Nanobody design against a Nonomuraea DUF4158 domain-containing protein

Target sequence: MARAPDEDELIEHWLLIGKEPDLLIGRADPSKLALALWLKFFAQHGRFPEGRSELPDEVVAFVAAQVKSPPPS

Starting nanobody, numbered sequentially along the chain: QVQLVESGGGLVQAGGSLRLSCAASGFTLDDAAVAWYRQAPGKEREWVAAILMFSGSTRYADSVKGRFTISRDNAKNTVYLQMNSLKPEDTAVYYCNVRRLGPGLGSDSYWGQGTQVTVSA

This is the structural model for those sequences.
């Protein structure tokens, strides 16, 4: 069951880092958020989420902000 | 229409190798998550390996680490499972499972019909 992570957990596990933002370039449709969530979930758990209930709203919002406003450069 | 075709199974002696293929038609695997599962007679189906197609990230069950390698060929819309150092305990029907993105952060799941792998002592 998904729980609300604190800010340290969001940064540690759900921040797109290194080459990860580059994997999403050219994916400007609704799939971009979903792929980013799958990427980070898979990195943490070695599996894919069974459903939406495994993705807390705070996690979805945190990742969504990153894909909407990618860092400059 | 979505189809998954597994191939590459067969009979092999212990210590041998096989390469399984899972080829998709009717949709692209570019954004899919692909996993291999196996089921031996009288046992529950168990997860073996997985790959996230768009990133190339992989994971393996402990029982196969160092022996099996999952890989992709996006141009052929195909995922492979290279199985080395096979043991009789690897004898099972191997299934390909594909999860593709659906609306609203959901996913659709598709299974192949399976390919038999038999490893003789």
């Amino acid at each position: 069951m998904a729980r609300a992570p604190d800010e340290d957990e969001l940064i540690e596990h759900w921040l797109l880092i290194g080459k990860e933002p580059d994997l999403l370039i050219g994916r400007a449709d609704p799939s971009k958020l979903a792929l980013a969530l799958w990427l980070k979930f898979f990195a943490q758990h070695g599996r894919f989420p069974e459903g939406r209930s495994e993705l807390p709203d705070e996690v979805v919002a945190f990742v969504a902000a990153q894909v909407k406003s990618p860092p400059p450069s | 229409q979505v189809q998954l075709v597994e191939s590459g199974g067969g009979l092999v002696q212990a210590g041998g190798s096989l390469r399984l293929s899972c080829a998709a038609s009717g949709f692209t695997l570019d954004d899919a998550a692909v996993a291999w599962y196996r089921q031996a007679p009288g046992k529950e189906r168990e997860w073996v390996a997985a790959i996230l197609m768009f990133s190339g990230s992989t994971r393996y069950a402990d029982s196969v680490k160092g022996r099996f390698t999952i890989s992709r060929d996006n141009a052929k819309n195909t995922v492979y499972l290279q199985m080395n150092s096979l043991k009789p305990e690897d004898t099972a029907v191997y299934y390909c499972n594909v999860r593709r993105l659906g609306p609203g952060l959901g996913s659709d799941s598709y299974w192949g019909q399976g390919t038999q792998v038999t490893v003789s002592a």

None of these binders has been made or assayed, and every structure and binding effect described is a prediction.

1. Ala33Gly, in CDR1, is predicted to bind more weakly than the parent, the best design so far and here the starting nanobody. The methyl group of Ala33 sits against the target's Trp38 and Phe48. Glycine removes that nonpolar contact and loosens the backbone, and either change could explain the loss. The candidate cannot be placed reliably on the target, so its contacts are unknown.

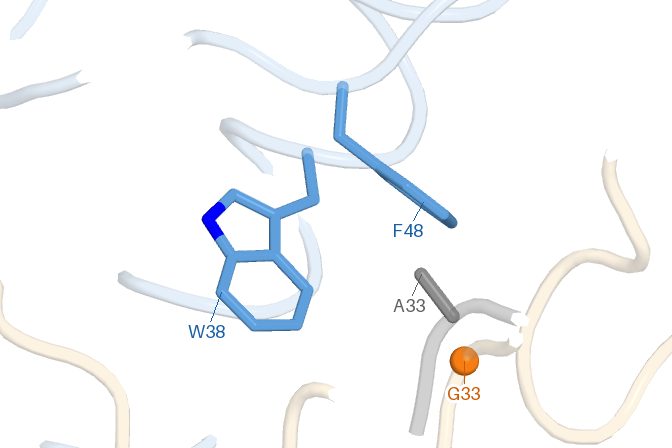
Ala33Gly beside Trp38 and Phe48, with the old side chain in gray, the new one in orange and target residues in blue. Throughout, dashed lines are the polar contacts of just the one model drawn; the text goes by what most predictions agree on, which may be fewer bonds.

2. Phe54Ile, in CDR2, leaves computed binding about where it was. The Phe54 ring lies on a hydrophobic patch formed by target Leu23, Leu24, Leu35 and Leu39. Isoleucine is also nonpolar, but the candidate's pose is too uncertain to show whether it covers the same surface. The parent stays.

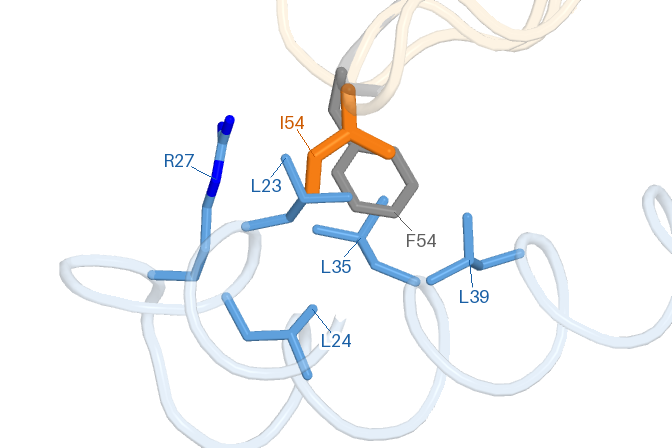
Phe54Ile with target Leu23, Leu24, Arg27, Leu35 and Leu39.

3. Ser107Phe, in CDR3, makes no clear difference to predicted binding. Ser107 touches target Trp38, and phenylalanine keeps that contact while reaching Pro49 and Glu50 in a target loop. Binder Ala50 also picks up target Phe48. The added contact brings no evident benefit in this parent, and the mutation is not kept.

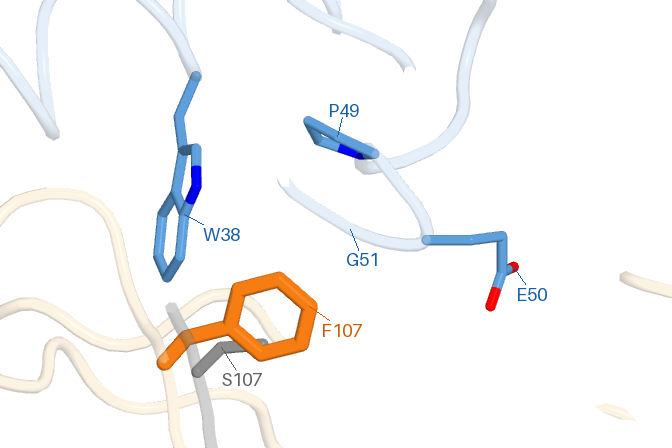
Ser107Phe with target Trp38, Pro49, Glu50 and Gly51.

4. Met53Val in CDR2 with Leu101Pro in CDR3 is predicted to strengthen binding. Neither residue at position 53 has a steady contact with the target. Pro101 meets the same helical residues as Leu101 did, target Ala34, Leu35 and Trp38, and the salt bridge to target Arg27 passes from binder Asp31 to Asp30. Proline may stiffen CDR3 while preserving its nonpolar contact, though the two mutations cannot be credited separately. This candidate becomes the parent.

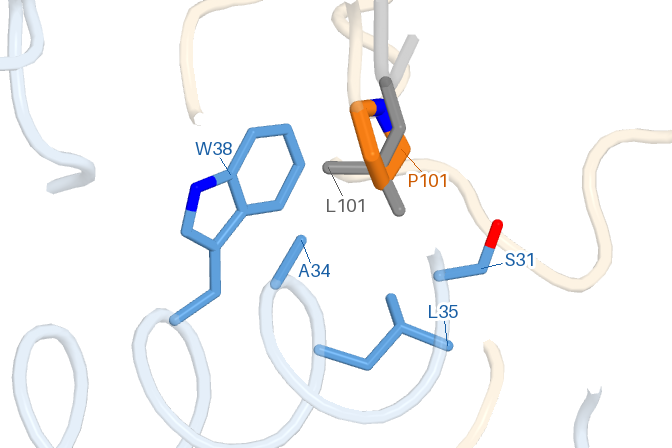
Leu101Pro with target Ser31, Ala34, Leu35 and Trp38.

5. Arg99Gly with Pro101Gly, both in CDR3, sends computed binding sharply down. In the parent, Arg99 rests against target Trp38 and hydrogen-bonds to the backbone of target Pro49, while Pro101 covers target Ala34, Leu35 and Trp38. No dependable pose emerges for the candidate. The glycines strip away both side chains and probably leave the loop more flexible and costlier to order on binding.

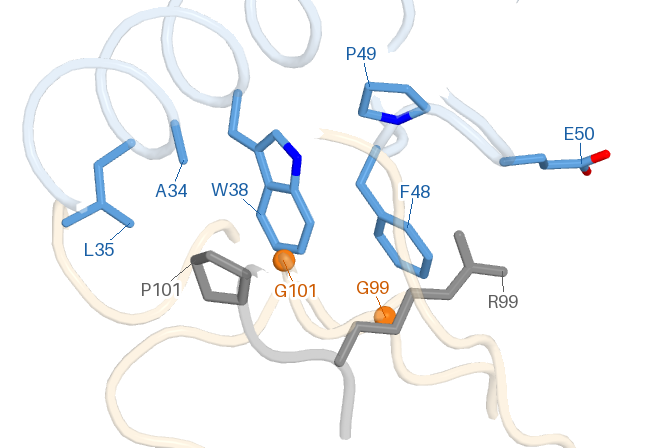
Arg99Gly and Pro101Gly with target Ala34, Leu35, Trp38, Phe48, Pro49 and Glu50.

6. Arg59Pro in CDR2 with Pro101His in CDR3 is predicted to bind far more weakly. Arg59 lies against target Phe42 and Gly46 and donates a hydrogen bond to the Phe42 backbone. Proline cannot supply that bond and may distort the binder's strand, while histidine brings a larger, polar ring to the nonpolar site at target Ala34, Leu35 and Trp38. The candidate's placement is uncertain, and either mutation could be responsible.

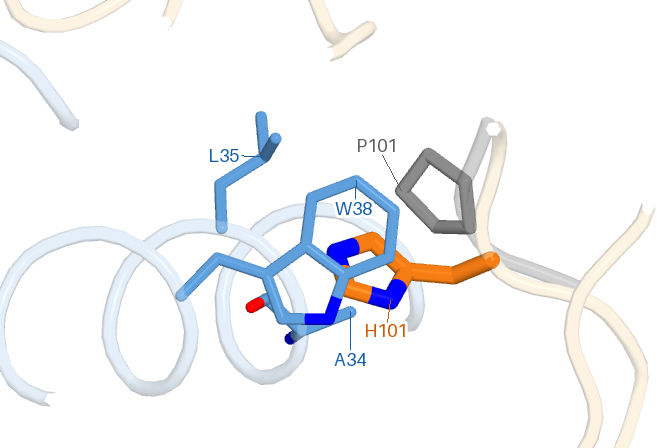
Pro101His overlaid on the parent's pose, with target Ala34, Leu35 and Trp38.

7. Val53Ala with Pro101Leu comes out far behind in the prediction. Val53 has no lasting target contact, and position 101 returns to the leucine that originally touched target Ala34, Leu35 and Trp38. Losing proline's rigidity, or some support that valine gives CDR2, might matter. With no trustworthy pose for the candidate, the contacts cannot explain the size of the drop.

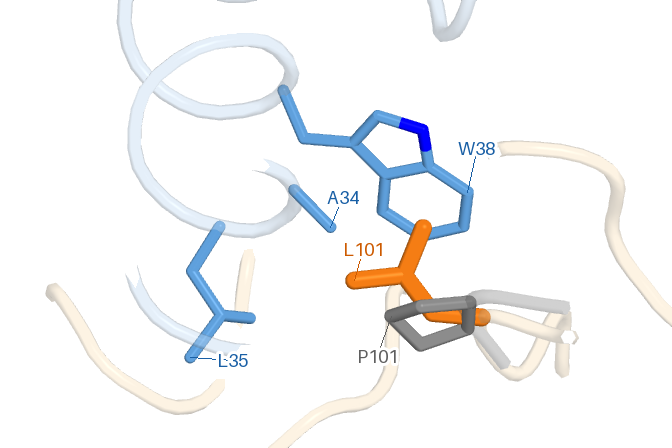
Pro101Leu with target Ala34, Leu35 and Trp38.

8. Asp30Tyr in CDR1 with Arg100Leu in CDR3 is predicted to bind about as well as the parent. Tyr30 lies against target Arg27 in place of the aspartate's salt bridge, and binder Asp31 takes over the charge pairing, which may cushion the change. Position 100 only grazes target Trp38, whether it holds arginine or leucine. Neither mutation is carried forward.

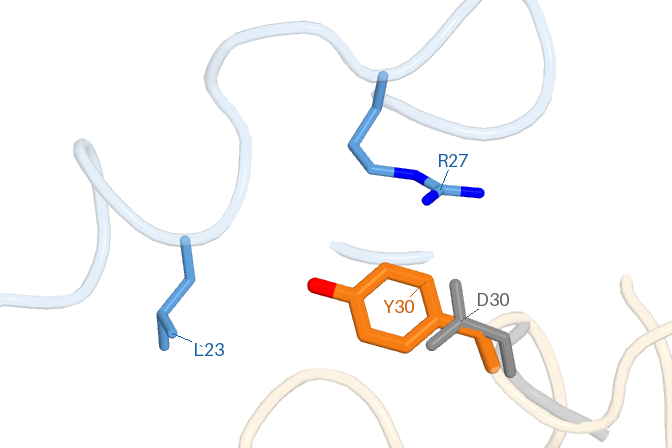
Asp30Tyr with target Leu23 and Arg27.

9. Gly104Ile with Leu105Phe, both in CDR3, is predicted to diminish binding greatly. Gly104 just brushes target Arg52 and Pro72, while Leu105 nestles among target Leu33, Ala34, Leu37, Arg52, Val60 and Pro72. Phenylalanine may be too bulky for this largely hydrophobic site, and a branched isoleucine may prevent a turn that glycine allows. Both remain guesses, since the candidate has no reliable bound structure.

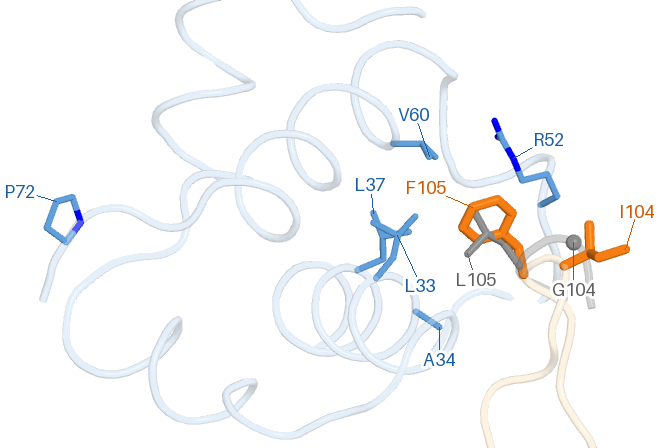
Gly104Ile and Leu105Phe with target Leu33, Ala34, Leu37, Arg52, Val60 and Pro72.

10. Ala33Gly, now on the parent carrying Val53 and Pro101, is predicted to weaken binding severely. Ala33 again sits against target Trp38 and Phe48, and again the glycine variant cannot be positioned with confidence. As a lone mutation in two backgrounds, it suggests that this small side chain matters, probably by filling the space beside the aromatic rings or by steadying CDR1.

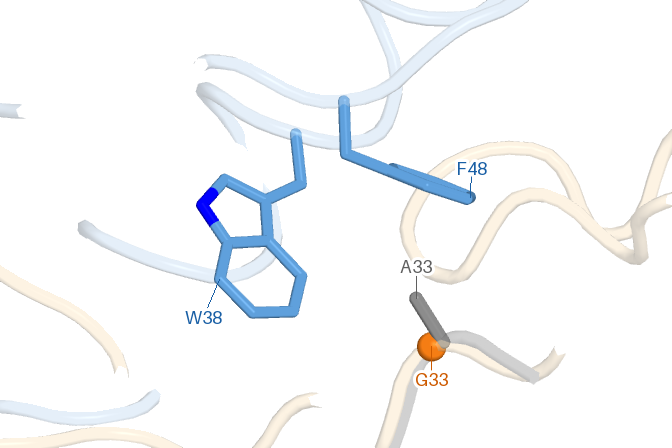
Ala33Gly overlaid on the parent's pose, with target Trp38 and Phe48.

11. With Arg59Tyr, computed binding goes down steeply. Arginine offers a slender chain to lie along target Phe42 and Gly46, and a charged tip that hydrogen-bonds to the Phe42 backbone. Tyrosine could in principle stack with Phe42, but its rigid ring probably cannot reproduce that geometry. The candidate's pose is unresolved, although here the loss belongs to position 59 alone.

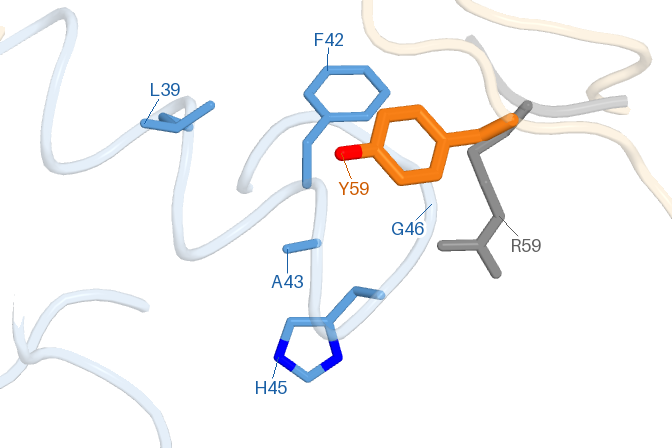
Arg59Tyr with target Leu39, Phe42, Ala43, His45 and Gly46.

12. Ser107Phe, this time alongside Val53 and Pro101, is predicted to boost binding. Serine touches only target Trp38, whereas phenylalanine meets both Trp38 and Glu50, plausibly burying more of the tryptophan's surface. The same mutation was neutral in candidate 3, so its benefit appears to depend on the background. Pro101 may position the loop to use the ring, but the contacts do not establish this. The candidate is adopted as the parent.

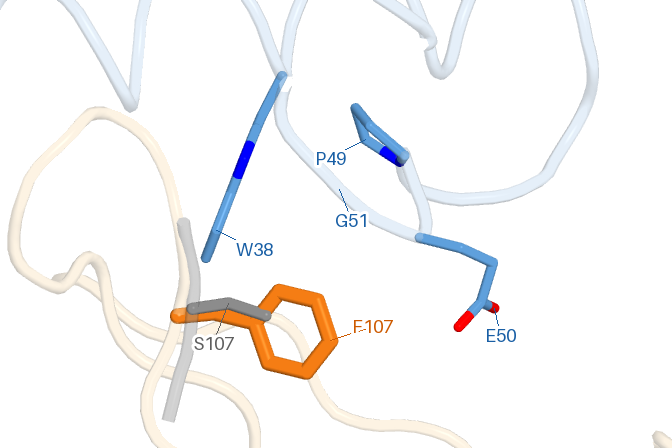
Ser107Phe with target Trp38, Pro49, Glu50 and Gly51.

13. Asp30Ser with Leu105Val is predicted to bind much more weakly. Ser30 hardly reaches target Arg27, though binder Asp31 forms a salt bridge in its stead. Val105 retains target Leu33, Leu37, Arg52 and Val60 but loses Ala34 and Pro72. New contacts from binder Ala50 and Arg99 to target Phe48 do not make up the difference. Valine probably underfills the leucine's site, although Ser30 may contribute to the loss.

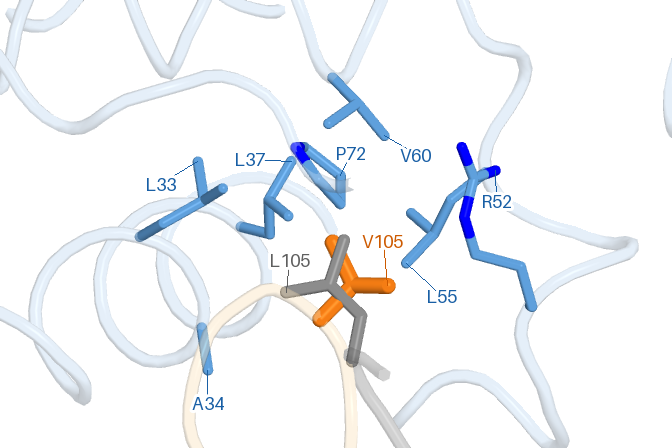
Leu105Val with target Leu33, Ala34, Leu37, Arg52, Leu55, Val60 and Pro72.

14. Asp31Val in CDR1 with Ser57Tyr in CDR2 falls well behind the parent in the prediction, a large loss. Val31 keeps the aspartate's contact with target Leu35, and Tyr57 adds target Leu39 to the serine's contact with Phe42. Farther away, binder Pro101 loses target Leu35 and binder Leu105 loses target Pro72. The bulky tyrosine may shift the nanobody at CDR3's expense, but the removal of a negative charge near target Arg27 could also count.

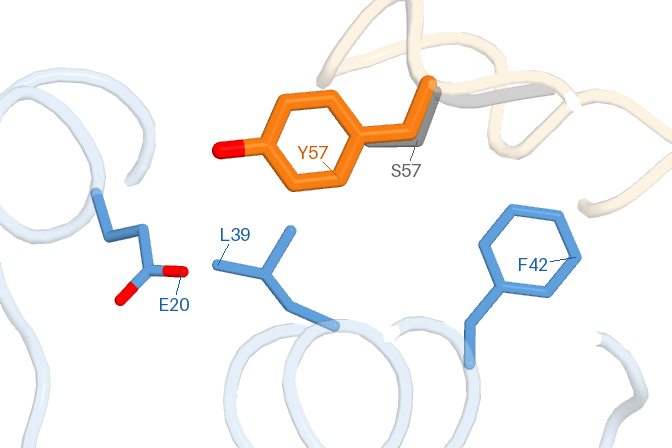
Ser57Tyr with target Glu20, Leu39 and Phe42.

15. Pro101Leu with Ser109Asp, both in CDR3, brings a large fall in computed binding. Leu101 touches target Ala34, Leu35 and Trp38 just as proline does, and position 109 makes no steady contact before or after. Binder Leu52 loses target Phe42, but that says little about so large an effect. Every replacement of Pro101 so far has accompanied a predicted loss, consistent with a role in loop shape, though each came with a second mutation.

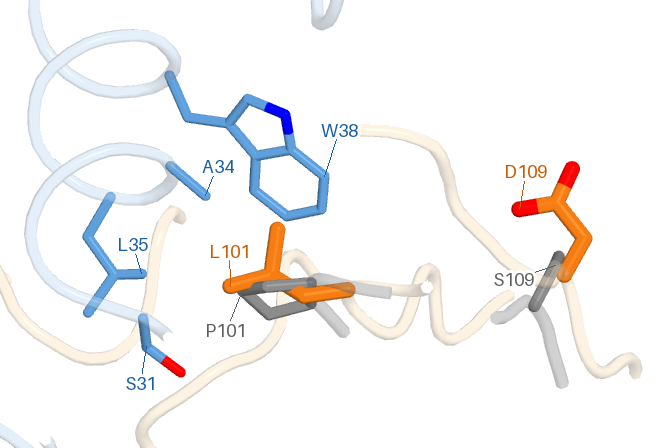
Pro101Leu and Ser109Asp with target Ser31, Ala34, Leu35 and Trp38.

16. Thr58Phe in CDR2 with Gly102Leu in CDR3 is predicted to bind more tightly. Position 58 only skims target Phe42 with either side chain, and neither residue at 102 holds a steady contact. The changes appear elsewhere: binder Asp31 gains a salt bridge to target Arg27, Arg99 settles against target Trp38, and Pro103 reaches target Pro30. Meanwhile, binder Asp31 and Pro101 lose target Leu35, and Leu52 loses target Phe42. The effect is probably indirect, perhaps a reshaping of the loops, and cannot be assigned to one mutation. Both are carried into the new parent.

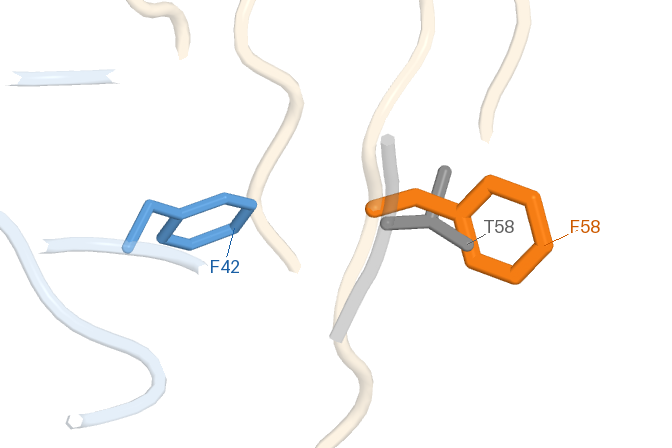
Thr58Phe with target Phe42.

17. Phe54Ile with Arg100Val is predicted to weaken binding greatly. Phe54 spans target Leu23, Leu24, Arg27, Leu35 and Leu39, and the smaller isoleucine gives up Leu24 and Leu39. Val100 loses arginine's faint contact with target Trp38. Binder Asp30 also loses its salt bridge to target Arg27, while binder Asp31 and Leu52 regain target Leu35 and Phe42, respectively. Poorer coverage of the leucine patch is a plausible cause, but Phe54Ile alone was neutral in candidate 2, so the background or Val100 must also be considered.

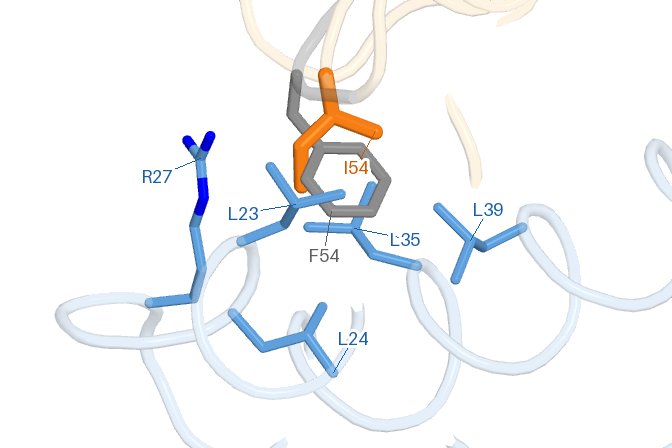
Phe54Ile with target Leu23, Leu24, Arg27, Leu35 and Leu39.

18. Ala33Gly with Phe54Ile comes out behind in the prediction. Gly33 keeps only a glancing contact with target Trp38 and Phe48, and Ile54 again misses target Leu24 and Leu39. Binder Asp30 and Asp31 both lose their salt bridges to target Arg27. New contacts from binder Asp31, Ala50 and Leu52 to target Leu35, Phe48 and Phe42, respectively, suggest that the nanobody resettles without recovering what the smaller side chains give up.

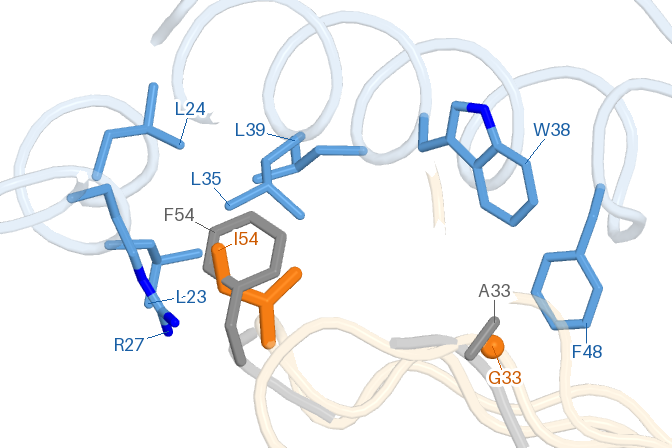
Ala33Gly and Phe54Ile with target Leu23, Leu24, Arg27, Leu35, Trp38, Leu39 and Phe48.

19. Asp30Ser with Ala33Gly, both in CDR1, drives computed binding far down. The pair removes a carboxylate that pairs with target Arg27 and the methyl group that meets target Trp38 and Phe48. The candidate's position on the target is too doubtful to describe. The earlier results for Ala33Gly alone could account for the loss, so the share of Asp30Ser is unknown.

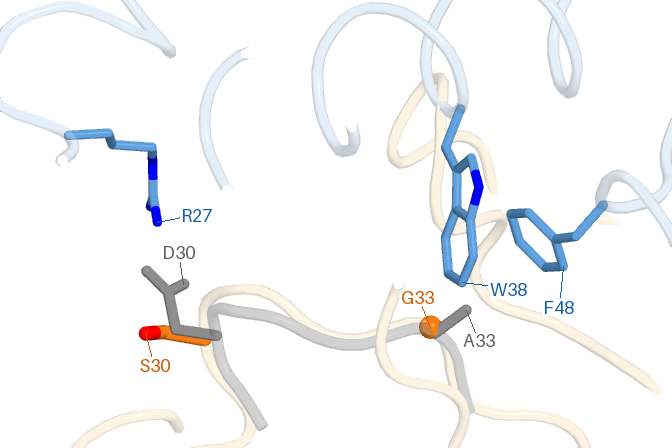
Asp30Ser and Ala33Gly overlaid on the parent's pose, with target Arg27, Trp38 and Phe48.

The best design overall is candidate 16, which carries Met53Val, Thr58Phe, Leu101Pro, Gly102Leu and Ser107Phe. It is predicted to bind far more tightly than the starting nanobody, with moderate confidence in the modelled interface.

Final sequence: QVQLVESGGGLVQAGGSLRLSCAASGFTLDDAAVAWYRQAPGKEREWVAAILVFSGSFRYADSVKGRFTISRDNAKNTVYLQMNSLKPEDTAVYYCNVRRPLPGLGFDSYWGQGTQVTVSA

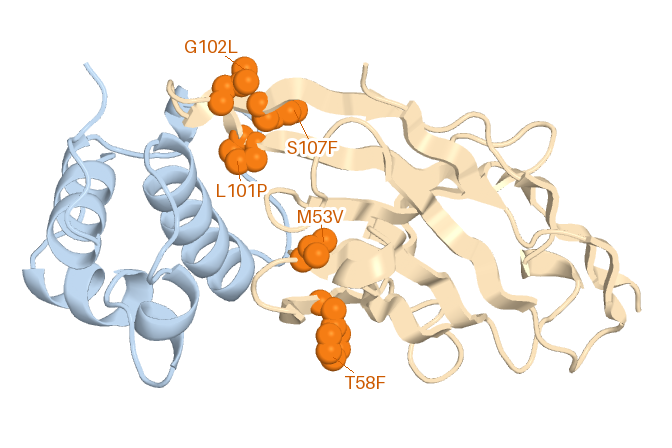
The final complex, with the target in pale blue, the binder in pale orange and the side chains that differ from the start as orange spheres.

The predictions favor a binder that fits closely over the target's hydrophobic helical surface, centered on Trp38. That tryptophan is surrounded by binder Ala33, Leu52, Arg99, Pro101 and Phe107. Single mutations support alanine over glycine at 33 and, once Val53 and Pro101 are present, phenylalanine over serine at 107. Proline appears to suit 101, though it was never changed alone. On either side, the models favor an aromatic ring at binder position 54 across target Leu23, Leu24, Leu35 and Leu39, and leucine at 105 among target Ala34, Leu37, Arg52, Val60 and Pro72. These two preferences also rest on paired mutations.

The favored polar contacts pair binder Asp30 and Asp31 with target Arg27, binder Arg99 with target Glu50, and binder Arg59 with the target backbone at Phe42 or Ala43. Arg59 resists replacement by tyrosine, whereas position 30 accepts it in a candidate where Asp31 supplies the salt bridge. Val53, Phe58 and Leu102 have little direct contact but belong to pairs with better predicted binding, so they are worth retaining.

The predictions argue against glycine in place of contacting side chains, against giving up Arg59 or Pro101, and against a larger or smaller residue at 105. Added bulk helps only in some settings: the candidate with Tyr57 gains contact locally, loses it in CDR3 and is predicted to bind much more weakly.